The starting design is a nanobody that sits against a mostly helical surface of its target, a YCII-related domain-containing protein from Microbacterium sp.

Target sequence: MTTYLVLYRRPAAAPDPMADPDPQAMAEGKAAWGAWLRGAGDAVVDFGSPTFPVEPAEGPDRISGFTILQAGSRAELEWLLSTHPHRTEGSFEVHAFARPPGA

Starting nanobody: QVQLQESGGGLVQPGGSLRLSCAASGLTSSIEITGWFRQAPGKEREFVAMIIRSDGSTDYADSVKGRFTISRDNGKNTVYLQMDSLKPEDTAVYYCAASRRIGGIVQLRLSENSWGQGTQVTVSS

Computed backbone of the complex, before any changes:
């Protein structure tokens, strides 16, 4: 069992849905993310949060949030991410935890 | 319950092609996502490709992009993996897997998937 930090990334040019929210699109997005969360079950260590950069982002994309997942194999991690609703809007940056918290 | 049966494996020369089939039976209307995995001797099972029933969207492992195509046959409960430009590195047992909707929830843990028995693909000169 390995724990992963997963950063959600989106194109820097893509519209920020939180800047001009459409209630129907917001409801559909929330439902899709909730459905994925329920299906992923205990693979989700931390649901995460949306984020925005403190300094202006440079480059072709930006980090838009995170989650912390655990999986028994890379194949399971890849399956979980390939089925995630964010996959159609952006990409994932994946980092395996190298040390336990504390010391 | 859902049963999956792979077919179409075999021996092929490098650069050749094979088409794998994954035929589903049982409660096939419950299948939301079908995918292919593979396991080479001495290696961990790895993700290859998947297709989502509702919108037909697909995803692929980087190692097979541009060479493999997953597709679904309308009305036959069969998912295909077209494998072109095969390399010795593609030698593995290929498994079909399905995630089912149970109680309104699409089950995404691999332990909850329905799995086939596997079909051997060997790429050798």
């Amino acid at each position: 069992m390995t724990t992963y930090l997963v950063l959600y990334r989106r194109p820097a040019a893509a519209p920020d849905p939180m800047a001009d929210p459409d209630p129907q699109a917001m409801a559909e997005g929330k439902a899709a993310w909730g459905a994925w969360l329920r299906g992923a079950g205990d693979a989700v260590v931390d649901f995460g949060s949306p984020t925005f950069p403190v300094e202006p982002a440079e480059g072709p994309d930006r980090i838009s949030g995170f989650t912390i997942l655990q999986a028994g194999s890379r194949a399971e991690l890849e399956w979980l991410l390939s089925t995630h609703p964010h996959r159609t809007e952006g990409s994932f940056e994946v980092h395996a935890f190298a040390r336990p918290p504390g010391a | 319950q859902v049963q999956l049966q792979e077919s179409g494996g075999g021996l092929v020369q490098p650069g050749g092609s094979l088409r794998l089939s994954c035929a589903a039976s049982g409660l096939t209307s419950s299948i939301e996502i079908t995918g292919w995995f593979r396991q080479a001797p001495g290696k961990e099972r790895e993700f290859v490709a998947m297709i989502i029933r509702s919108d037909g969207s697909t995803d692929y492992a980087d190692s097979v992009k541009g060479r493999f195509t997953i597709s679904r046959d309308n009305g036959k409960n069969t998912v295909y993996l077209q494998m072109d430009s095969l390399k010795p590195e593609d030698t593995a047992v290929y498994y079909c897997a399905a995630s089912r909707r149970i109680g309104g929830i699409v089950q995404l843990r691999l332990s909850e998937n329905s799995w086939g028995q596997g079909t051997q693909v060997t790429v050798s000169s």

All structures and binding outcomes here come from computer prediction, not from measurement. Residues are numbered sequentially along each chain, without an antibody scheme.

The binder's I33, F37, F47, M50 and L110 gather around target W79, while S99 hydrogen-bonds to it and S57 to target R87. CDR3 also reaches a neighboring helix, where I105 touches target R38 and L108 lies against target W36, G39 and A40. Binder R109 forms salt bridges with target D42 and E76. Each trial is compared with the reference, the best design so far.

What happens when the binder takes G35F in CDR1 and T58Y in CDR2? The pair is strongly disfavored by the calculation. In the reference, G35 grazes target W79 and T58 has no lasting contact; the variant cannot be placed on the target with confidence. A ring may not fit where glycine was, but either edit could be responsible.

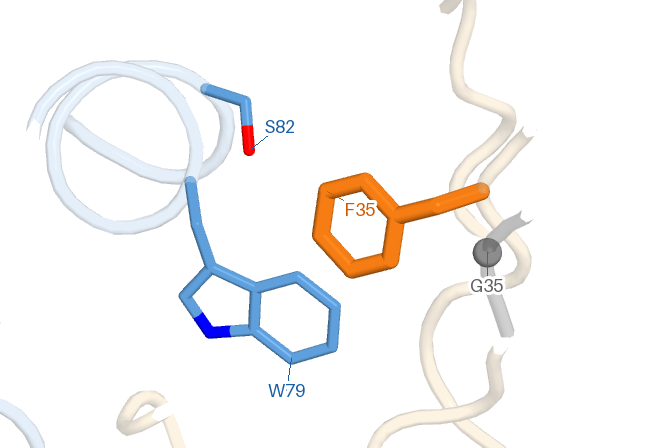
G35F near target W79 and S82, with the old side chain in gray, the new one in orange and target residues in blue. Here and below, any dashes link polar atoms that lie close in one sampled model; the text counts only contacts that most of the models share.

How does N113T, in CDR3, fare? Predicted binding is essentially unchanged, and the reference stays. N113 only brushes target W79, and the shorter threonine makes no regular contact. The hydrogen bond from binder S99 to W79 also disappears, which suggests that it contributes little.

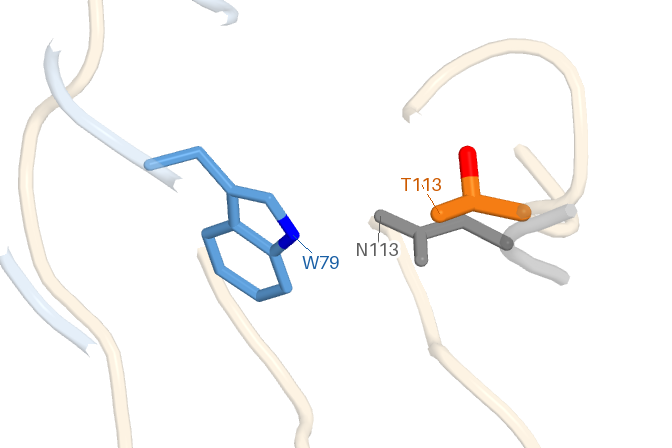
N113T beside target W79.

What about its neighbor, with E112Y? Predicted binding is sharply reduced. E112 has no consistent contact with the target, yet with tyrosine there no reliable pose emerges. The contacts do not explain this, though the glutamate might help shape CDR3.

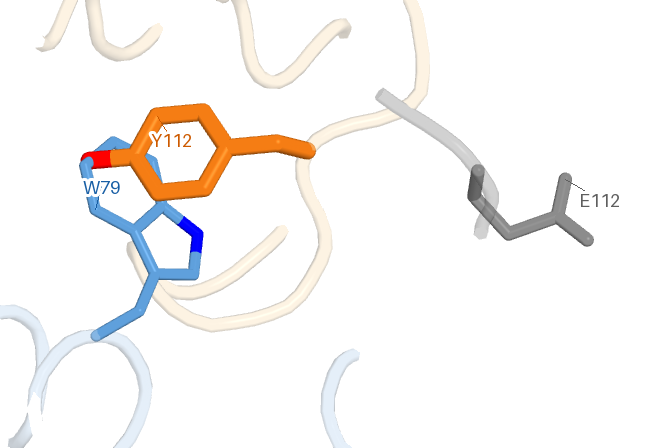
E112Y and target W79, with the variant laid onto the earlier design's pose.

What does R109F do in the same loop? The calculation disfavors it heavily. The arginine rests on target A40 and A43 and pairs with the acidic D42 and E76, whereas the variant has no dependable placement. Phenylalanine could offer nonpolar packing but no positive charge, so losing the salt bridges is a likely cause.

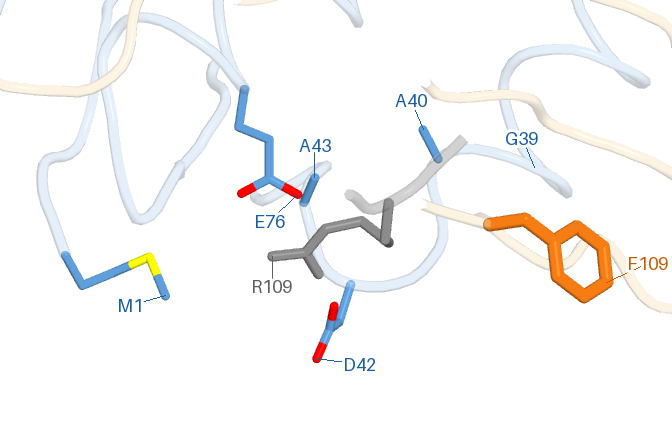
R109F among target A40, D42, A43 and E76, with the variant superimposed on the earlier pose.

How is I33E, in CDR1, received? There is a large reduction in predicted binding. I33 packs against target W79 and T83, and with glutamate the pose becomes uncertain. Burying a carboxylate costs it its water, and these neighbors supply no compensating charge, so the site probably needs a nonpolar side chain.

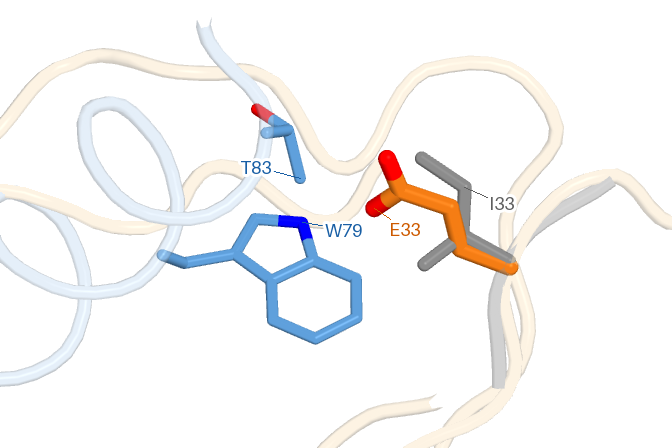
I33E near target W79 and T83, with the variant overlaid on the earlier pose.

What comes of I105W in CDR3? This edit is strongly disfavored by the calculation. Isoleucine and tryptophan both lie against target R38, so the contacts leave the result unexplained. Aromatic rings often stack well on arginine, but this one may be too bulky for the loop's position.

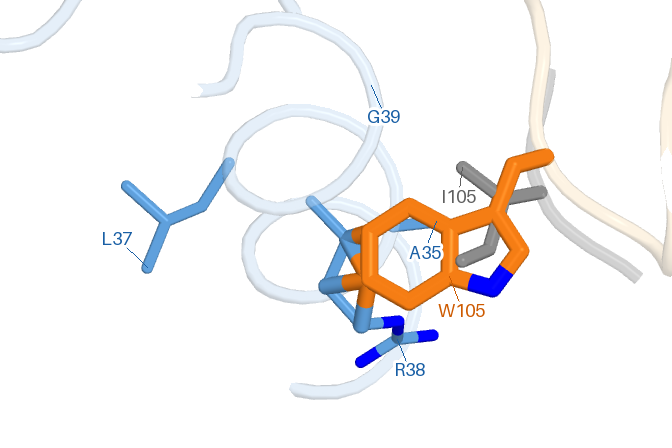
I105W with target A35, L37, R38 and G39.

What is the effect of S99A, at the base of CDR3? Predicted binding is improved, and this variant becomes the reference. The serine's hydrogen bond to target W79 gives way to packing by alanine on the same residue. Removing the hydroxyl plausibly suits the largely nonpolar surroundings of that ring, where a polar group can cost more to bury than its bond repays.

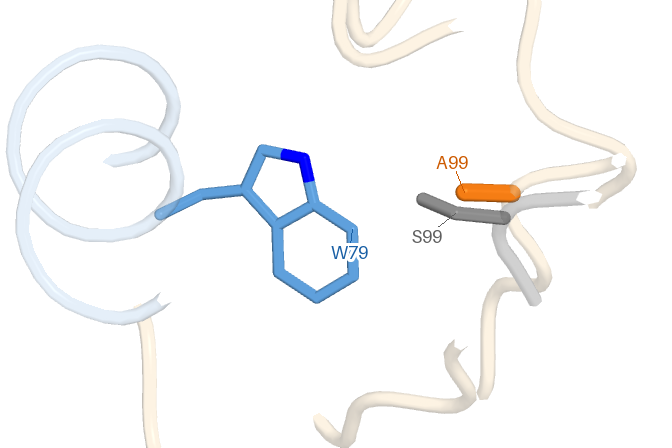
S99A next to target W79.

With A99 in place, how do the CDR3 edits L108A and R109Y do together? Predicted binding is greatly reduced. In the reference, L108 packs on target W36, G39 and T83 and makes backbone hydrogen bonds with G39 and W79, while R109 bridges to target D42 and E76. The variant finds no convincing pose. Nonpolar bulk and positive charge are removed at once, so their costs cannot be separated.

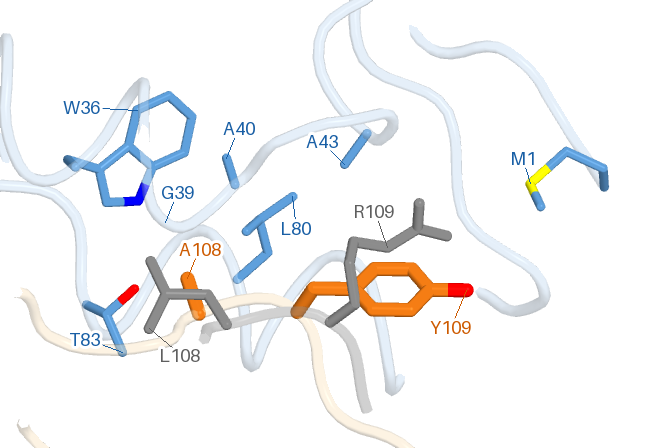
L108A and R109Y near target W36, G39, A40, A43 and T83.

What if G35R in CDR1 accompanies R109H in CDR3? The calculation disfavors the combination by a wide margin. G35's light touch on target W79 and R109's salt bridges give way to a complex that cannot be modelled confidently. Histidine is shorter than arginine and mostly neutral, and arginine at 35 may crowd the interface; either could explain the loss.

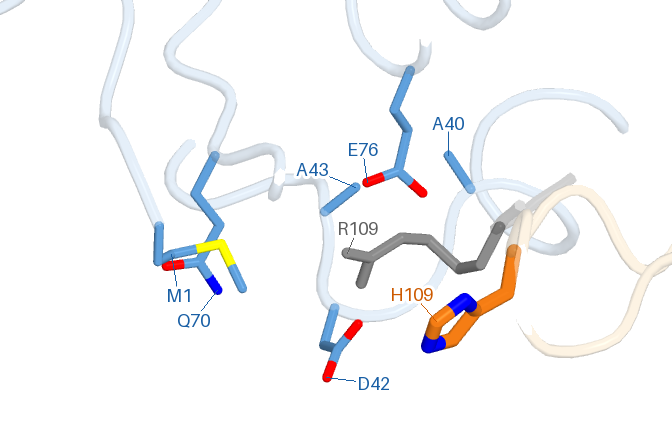
R109H near target A40, D42, A43 and E76, with the variant laid onto the earlier pose.

How do I52R in CDR2 and N113L in CDR3 compare? The pair is favored by the calculation and joins A99 in a new reference. I52 has no regular contact, but the longer arginine hydrogen-bonds to the backbone of target T83. Leucine packs on target W79, which N113 merely skims, plausibly extending the nonpolar cover over the ring. Elsewhere, binder R109 takes over contact with target A40 from L108, and M50 leaves target S82. Neither edit can be credited alone.

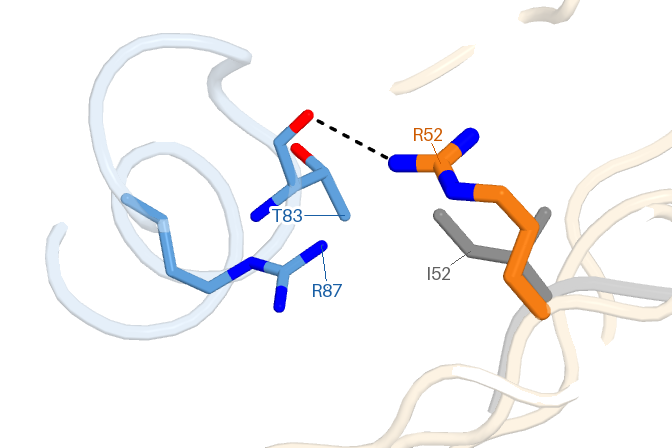
I52R with target T83 and R87.

What follows from L108T in CDR3? Predicted binding is reduced, so leucine stays. Threonine still touches target T83 and hydrogen-bonds with G39 and W79, but loses leucine's packing on W36 and G39. Binder L110 also loses its backbone bond to target E76. New contacts from binder M50 to target S82 and from I105 to target A35 apparently do not make up for a smaller, more polar side chain between the helices.

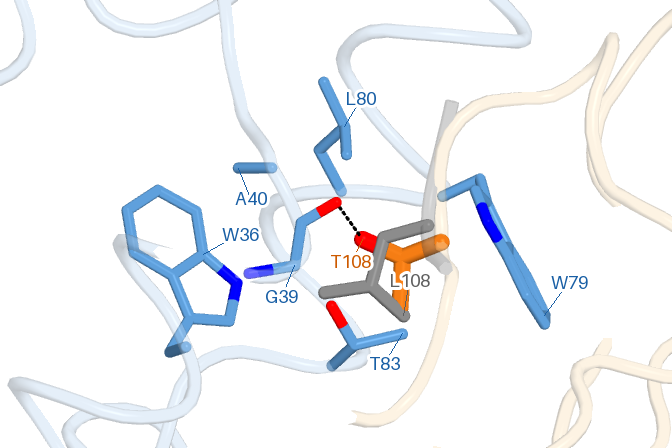
L108T among target W36, G39, A40, W79, L80 and T83.

What happens with G35E in CDR1 and S57K in CDR2? They are strongly disfavored by the calculation. In the reference, G35 grazes target W79 and S57 no longer has a stable contact. The variant binds in a different modelled pose, with E35 forming a salt bridge to target R87, and K57 forming one to target E76 while resting on W79. These charge pairs belong to another arrangement, so they are not additions to the existing interface.

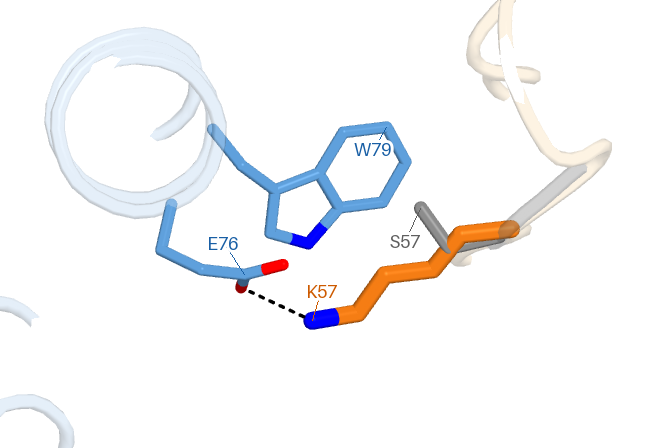
S57K near target E76 and W79, with the old binder laid onto the new pose.

Where does R52P, in CDR2, leave the design? Predicted binding stays about level, and R52 is retained. Proline gives up the hydrogen bond to the backbone of target T83 and only brushes R87. Meanwhile, binder M50 regains target S82 and the backbone of S57 bonds to target R87. The arginine's bond therefore looks dispensable, or at least replaceable.

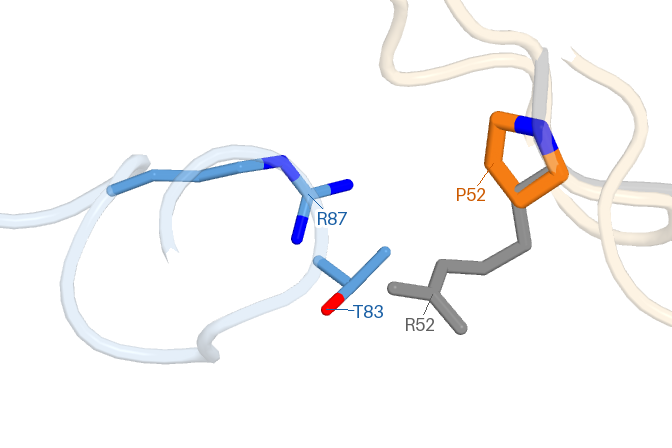
R52P beside target T83 and R87.

What do D59L in CDR2 and Q107R in CDR3 bring? The calculation has no clear preference, and neither edit is kept. Leucine lies against target S82 and R87 just as aspartate does, and arginine, like glutamine, hardly reaches target G39. Binder R109 loses its touch on target A40. Unless the effects cancel, both positions tolerate a change of charge.

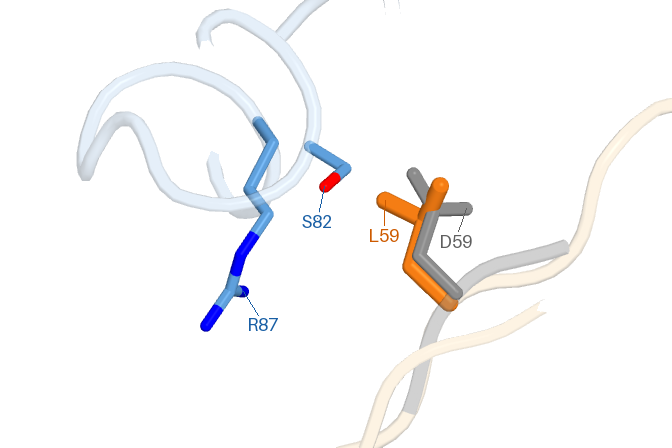
D59L with target S82 and R87.

How does the binder respond to G35P in CDR1 with L108N in CDR3? Predicted binding is far lower. Proline packs on target W79, which glycine only grazes. Asparagine still touches target W36, G39 and T83, but trades leucine's hydrogen bonds with G39 and W79 for bonds to the backbone of W36 and A40. Binder Q107 and R109 gain hydrogen bonds too, yet I33 comes off target T83 and F47 off target E78 and W79. The lost packing probably outweighs the new bonds, though it cannot be assigned to one edit.

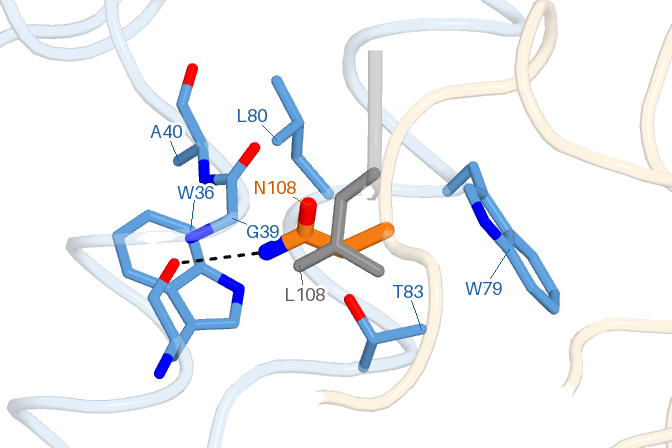
L108N among target W36, G39, A40, W79, L80 and T83.

What difference does Q107Y make in CDR3? Predicted binding is virtually unchanged, so glutamine stays. Both side chains have only a glancing contact with target G39, and contact with target A40 passes from binder R109 to L108. As with arginine at 107, the result suggests that this side chain lies at the margin of the interface.

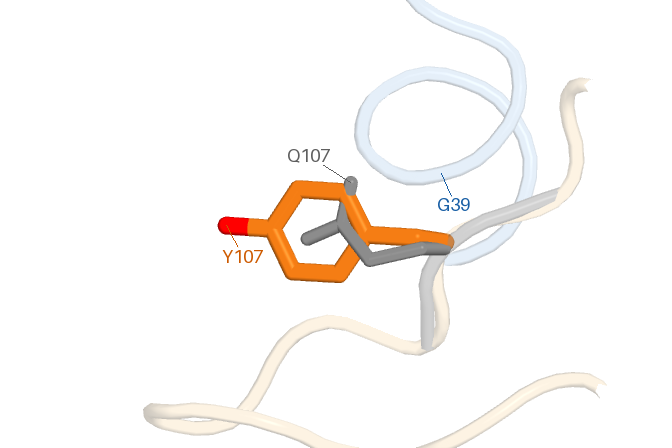
Q107Y beside target G39.

And R109Y in CDR3, on its own? The calculation disfavors it strongly, and the reference stands. Arginine's packing on target A40 and A43 and its salt bridges with D42 and E76 shrink to faint contacts with G39, A40, A43 and E76. Binder L110 loses its backbone bond to target E76 as well. Together with the phenylalanine and histidine variants, this points to a need for a long, positively charged side chain.

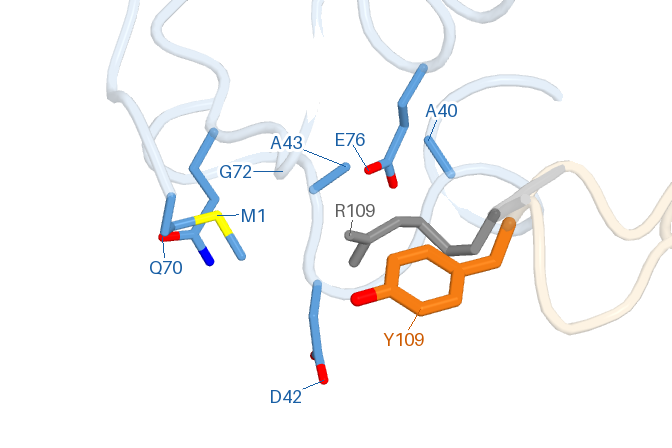
R109Y near target A40, D42, A43 and E76.

The best design overall carries I52R, S99A and N113L. Its predicted binding is greatly improved over the start, and its interface is modelled with confidence.

Final nanobody: QVQLQESGGGLVQPGGSLRLSCAASGLTSSIEITGWFRQAPGKEREFVAMIRRSDGSTDYADSVKGRFTISRDNGKNTVYLQMDSLKPEDTAVYYCAAARRIGGIVQLRLSELSWGQGTQVTVSS

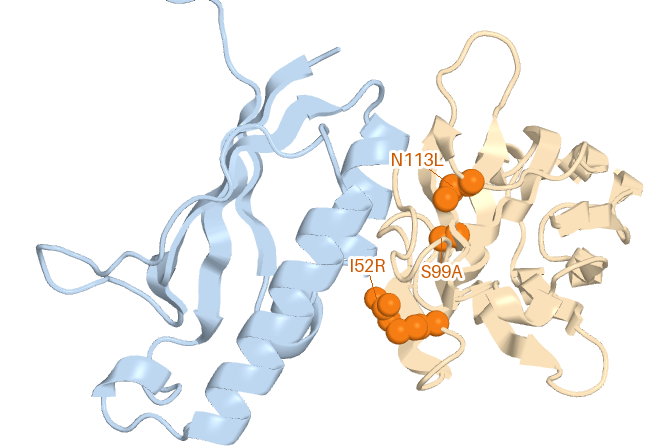
The whole final complex, with the target in pale blue, the binder in pale orange and the side chains that differ from the start as orange spheres.

The predictions favor a binder that surrounds target W79 with nonpolar side chains. Here these are I33, F37, F47, M50, A99, L110 and L113, although the framework phenylalanines, M50 and L110 are never varied. Alanine is preferred to serine at 99, and leucine at 113 helps as part of a pair with R52, whose hydrogen bond appears optional. CDR3 supplies the other apparent anchors: leucine at 108, packed between target W36, G39 and T83, and arginine at 109, facing target D42 and E76. Binder positions 52, 59 and 107 seem to allow more freedom.

The predictions argue against a negative charge at binder position 33, a smaller or polar residue at 108, an aromatic ring at 109, tryptophan at 105 and tyrosine at 112. Glycine is the cautious choice at 35, since every variant replacing it is strongly disfavored, though each also carries a second edit. Extra hydrogen bonds and salt bridges are not favored when they come at the expense of the packing around target W79 or of the pose itself.